Engineer: An aspartate on one of the target's helices meets a light-chain framework tyrosine in our starting antibody Fv. The target is an energy transducer TonB family protein from Cystobacterineae, possibly just one domain.

Target: MWIPTLVLCVLSATAEVPVTPPVPLEAPPPVLPAHVPPPEIPATVLLRVTIDTAGEVSHVEVRQTAGVHFDRAAMAAAVKWRFQPARRGDVPIEVRVDVPVTFVPPVHGHHLETVEASGHGP

Starting binder: VH: QVQLKESGPGILQPSQTLSLTCSFSGFSLAKNKVGASWIRQPSGKGLEWLAHIYFKDKKFYNPSLKSRLKISKDTSNNQVFLKITSVDTADTATYYCVQGLEDYWGQGTSVTVSS VL: DIVLTQSPGSLAVSLGQRATISCRASESFGDDDNIPLHWYQQKPGQPPKLLIYRVSDPDSGIPDRFSGSGSRTDFTLTINPVEADDVATYYCQQNDGTSQTFGAGTKLEIK

Analyst: Every structure and binding outcome here is computed, not measured. Numbering runs sequentially along each chain. Binder residues are marked heavy or light; the others are the target's.

Engineer: The first design makes heavy Y54D and light Y53D. Heavy Y54 rests on H59; light Y53 lies against G67, V68 and D71, hydrogen-bonding to D71. Good or bad for binding?

Analyst: Very bad, by prediction: no reliable pose emerges. Two rings disappear and a carboxylate could repel D71, but the changes can't be judged separately.

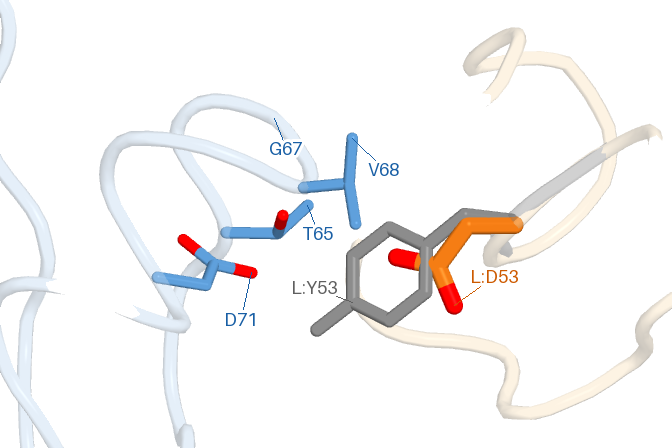
Light Y53D near target T65, G67, V68 and D71, with the old side chain gray, the new orange and the target blue. Dashes in these pictures mark polar contacts in a single prediction; the text counts only contacts that most of the models share.

Engineer: Heavy K56 touches S58 and forms a salt bridge with E56; heavy L101 sits against M75 and A76. Do heavy K56Y and L101W cost us anything?

Analyst: Yes, much predicted binding is lost, and the pose is uncertain. The missing charge or tryptophan's bulk could be responsible.

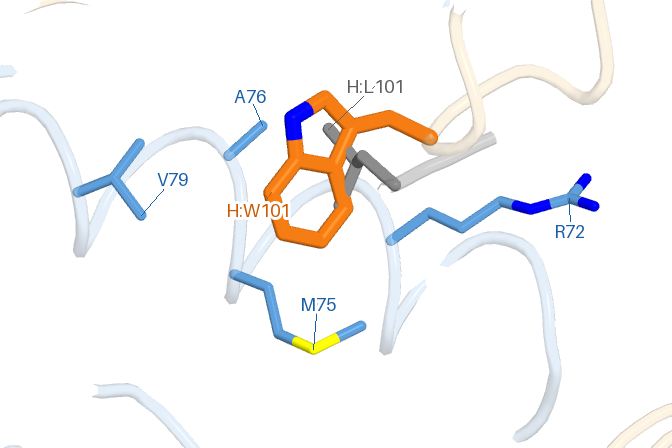
Heavy L101W with target R72, M75, A76 and V79.

Engineer: Does light Y53V alone, replacing the ring beside G67, V68 and D71, weaken or strengthen binding?

Analyst: It sharply weakens modelled binding, leaving no dependable pose. Valine is probably too short and cannot hydrogen-bond to D71.

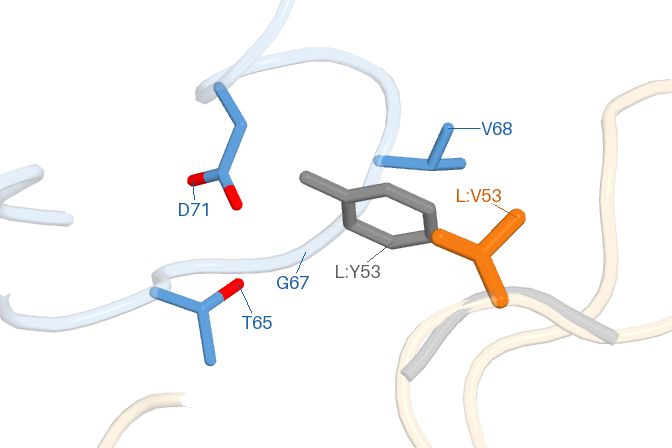
Light Y53V near target G67, V68 and D71.

Engineer: Describe the predicted affinity with light Y53M on that same patch.

Analyst: Predicted affinity falls steeply, again without a trustworthy pose. A longer hydrophobic chain apparently can't replace a flat ring bearing a hydroxyl.

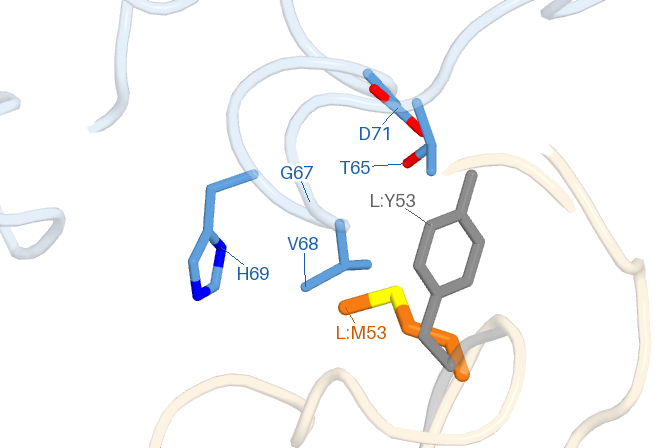
Light Y53M near target G67, V68, H69 and D71.

Engineer: Could light Y53F, keeping a ring for that patch, give a tighter hold alongside light D31N? Light D31 only grazes R63.

Analyst: No, a far looser predicted hold, with the pose unresolved. Losing the hydroxyl that bonds to D71 is a plausible cause, though the second change clouds that.

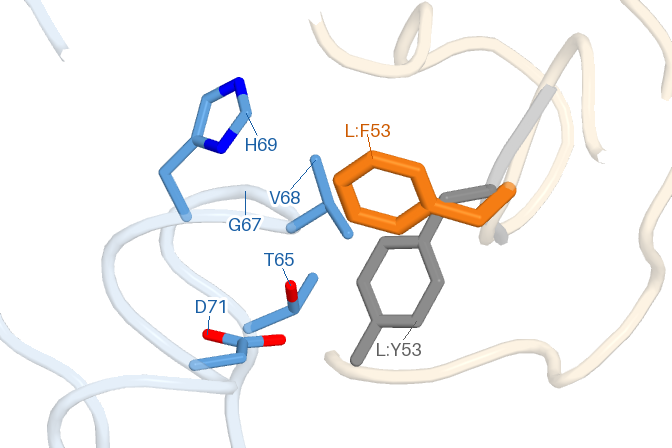
Light Y53F near target G67, V68, H69 and D71.

Engineer: Light Y53T comes with light D57Y. Light D57 touches G67 and hydrogen-bonds to V68's backbone. Good or bad?

Analyst: Very bad in the prediction, which finds no convincing pose. Both changes may disrupt neighboring hydrogen bonds. The start remains the incumbent.

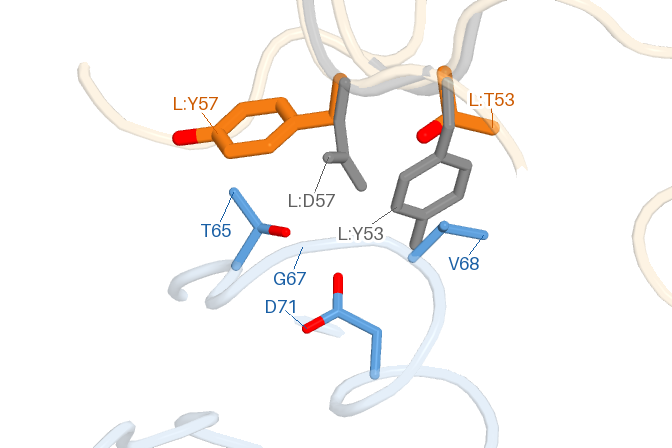
Light Y53T and D57Y near target G67, V68 and D71.

Engineer: Do heavy K56R and G100Q cost anything? The lysine pairs with E56; the glycine has no lasting target contact.

Analyst: No, the design gains predicted binding and becomes the incumbent. Heavy R56 bridges to D52 while touching E56 and S58; heavy Q100 makes no consistent contact. Arginine's broad charged tip may suit this acidic loop, but either change could contribute.

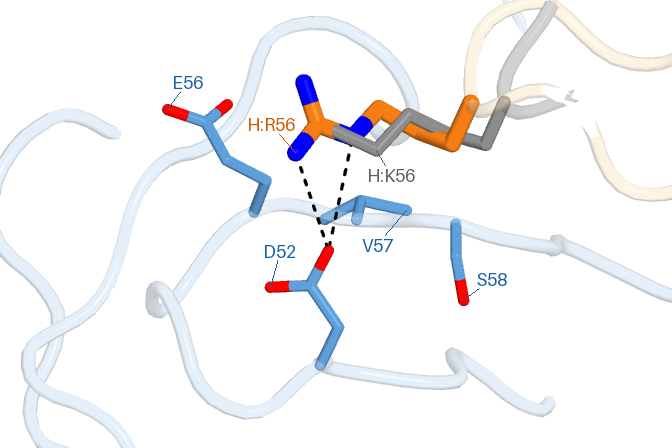
Heavy K56R with target D52, E56, V57 and S58.

Engineer: Neither light I35 nor light T98 steadily touches the target. Do light I35P and T98K weaken or strengthen binding?

Analyst: They greatly strengthen predicted binding, and both carry forward. Light K98 reaches H59. Light R54 gains a hydrogen bond to V62's backbone and light S60 one to H69, while light N34 loses its V62 bond and R63 packing. Light P35 stays off the target but may stiffen its loop; credit can't be divided.

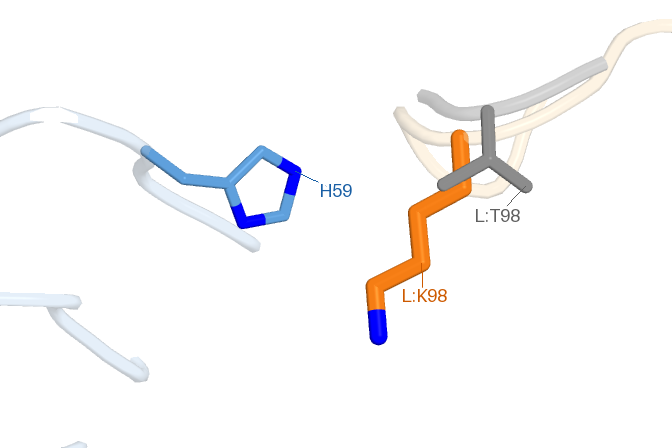
Light T98K with target H59.

Engineer: Heavy Y54 now both touches and hydrogen-bonds to H59. Describe the effect of heavy Y54H.

Analyst: Predicted affinity falls. The histidine contacts S58 instead, bonding to its backbone. The shorter side chain seemingly can't keep H59 engaged.

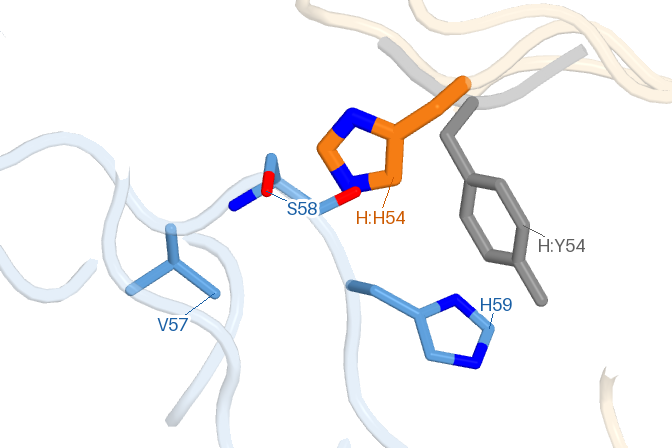
Heavy Y54H with target V57, S58 and H59.

Engineer: Heavy K58 pairs with E94; light R54 lies against V62 and T65, bonding to V62's backbone. Could heavy K58R with light R54N tighten the hold?

Analyst: No, the modelled hold is much looser. The E94 bridge and V62 bond survive, but the light residue's packing goes and the pose shifts. Heavy R56 trades D52 for E56, and heavy K33 loses E56 and V79. Asparagine may be too short, though it isn't tested alone.

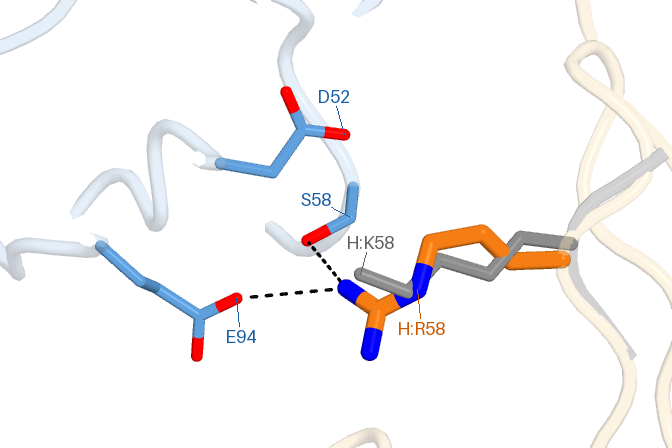
Heavy K58R with target D52, S58 and E94.

Engineer: Light R54Y alone replaces that arginine beside V62 and T65. Good or bad?

Analyst: Very bad, as computed. Tyrosine keeps the V62 contacts and touches E61, but leaves T65. Salt bridges from heavy K33 to E56 and heavy R56 to D52 vanish again, suggesting light R54 helps seat the whole binder.

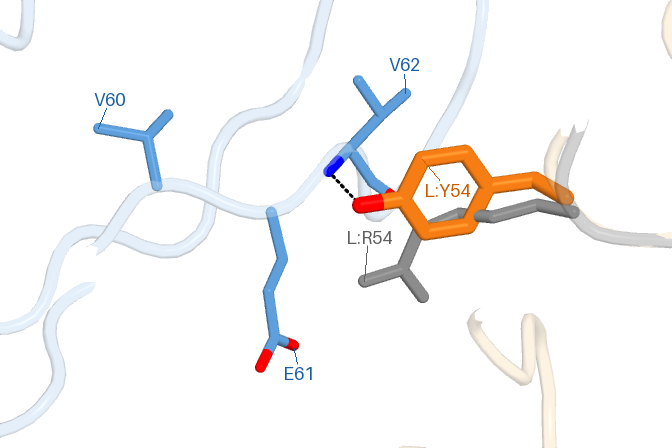
Light R54Y with target V60, E61 and V62.

Engineer: Heavy E102 just brushes R72. Does heavy E102Y cost anything?

Analyst: No, predicted binding improves, making this the incumbent. The ring lies against R72, and aromatic faces pair well with arginine. That apparently outweighs heavy K33 leaving K80 and light K98 leaving H59.

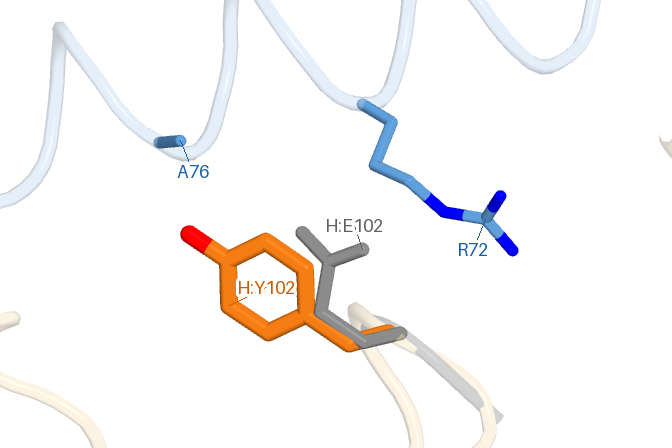
Heavy E102Y with target R72 and A76.

Engineer: Heavy K33 bridges to E56 and touches V79; light D59 pairs with R72. Do heavy K33H and light D59E weaken or strengthen binding?

Analyst: Neither; predicted binding is steady, and the incumbent stays. Glutamate keeps the R72 bridge, and light K98 regains H59. Histidine loses E56 but touches V79 and K80 and bonds to V79's backbone, perhaps compensating.

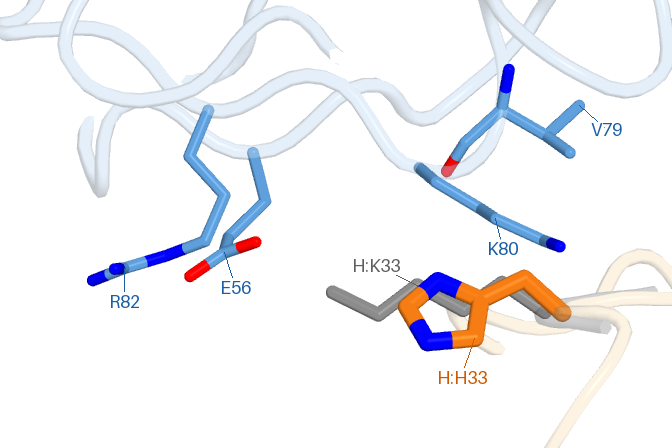
Heavy K33H with target E56, V79, K80 and R82.

Engineer: Describe the effect of light D59E, at the R72 bridge, with light D32G. Light D32 skims R63, Q64 and T65.

Analyst: Predicted affinity holds steady, so neither is adopted. The bridge persists, and glycine drops contacts that probably matter little.

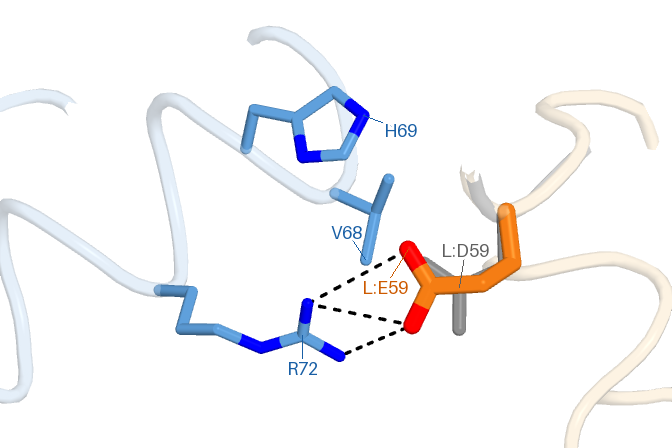
Light D59E with target V68, H69 and R72.

Engineer: Light N34 rests on T65, and light Y53 still bonds to D71. Could light N34Y with Y53K give a tighter hold?

Analyst: No, a far looser predicted hold, with no credible pose. Lysine might pair with D71 but lacks the ring; the added tyrosine could also crowd T65.

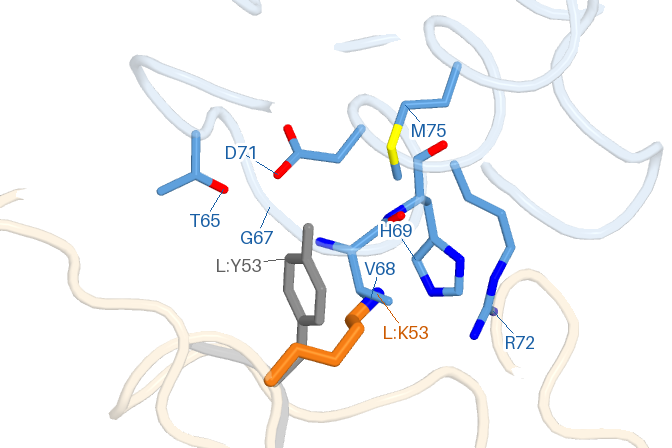
Light Y53K near target G67, V68, D71 and R72.

Engineer: Heavy K33F replaces the lysine contacting E56 and V79. Good or bad?

Analyst: Bad, by prediction. Phenylalanine hardly reaches V79, and heavy R56 swaps D52 for E56, nearing the like-charged R82. Unlike lysine or histidine, phenylalanine has no polar group, which may matter here.

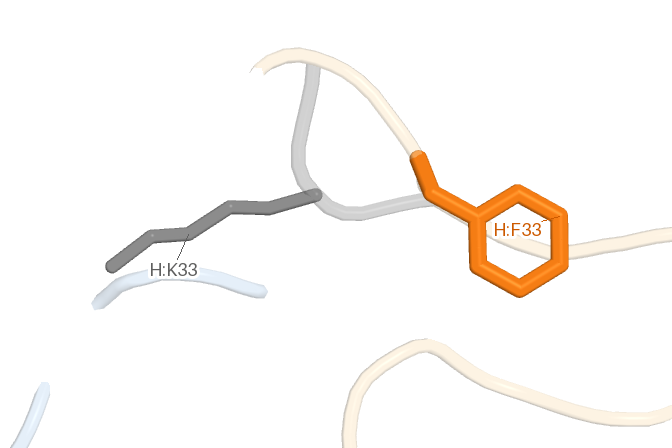
Heavy K33F, with no target residue close enough to draw.

Engineer: Heavy Y102 lies against R72; light G97 only brushes H59. Do heavy Y102V and light G97L cost anything?

Analyst: Yes, predicted binding drops heavily. Valine scarcely meets R72, heavy L101 loses it too, and light L97 only skims H59, V60, E61 and M75. Either the lost ring or added bulk could explain it.

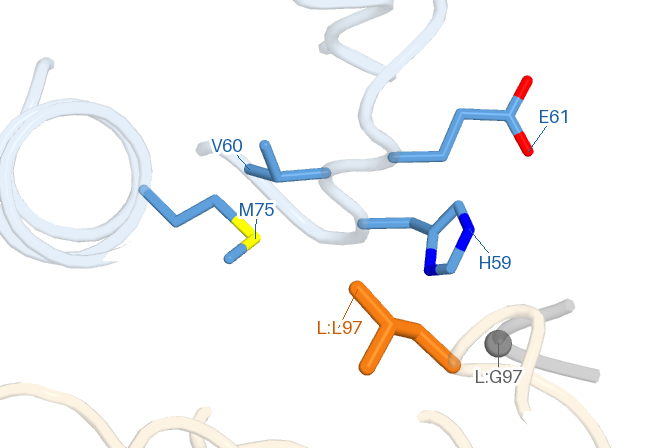
Light G97L with target H59, V60, E61 and M75.

Engineer: Which design is best overall?

Analyst: The one carrying heavy K56R, G100Q and E102Y with light I35P and T98K. Its modelled interface is confident, and its predicted binding far exceeds the start's.

Final binder: VH: QVQLKESGPGILQPSQTLSLTCSFSGFSLAKNKVGASWIRQPSGKGLEWLAHIYFRDKKFYNPSLKSRLKISKDTSNNQVFLKITSVDTADTATYYCVQQLYDYWGQGTSVTVSS VL: DIVLTQSPGSLAVSLGQRATISCRASESFGDDDNPPLHWYQQKPGQPPKLLIYRVSDPDSGIPDRFSGSGSRTDFTLTINPVEADDVATYYCQQNDGKSQTFGAGTKLEIK

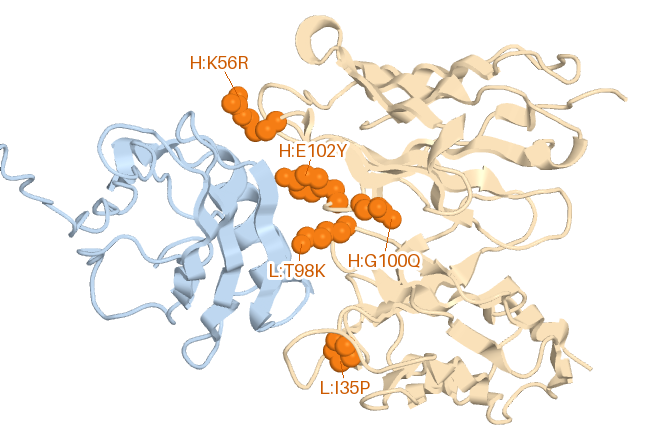
The final complex, with the target pale blue, the binder pale orange and changed side chains as orange spheres.

Engineer: What does this target want from a binder?

Analyst: The predictions favor tyrosine at light 53, covering G67 and V68 and bonding to D71, and arginine at light 54 against V62 and T65. Around R72 they favor an aromatic at heavy 102 and either acid at light 59, with heavy L101 against M75 and A76.

They also favor tyrosine at heavy 54 for H59, arginine at heavy 56 for the acidic loop, and a polar residue reaching V79 at heavy 33. Light P35 and K98 are supported only as a pair, as are heavy R56 and Q100.

Avoid replacing light Y53 or R54, shortening heavy Y54 to histidine, or putting phenylalanine at heavy 33. Extra bulk at heavy 101 or light 97 is suspect, though neither is tested alone.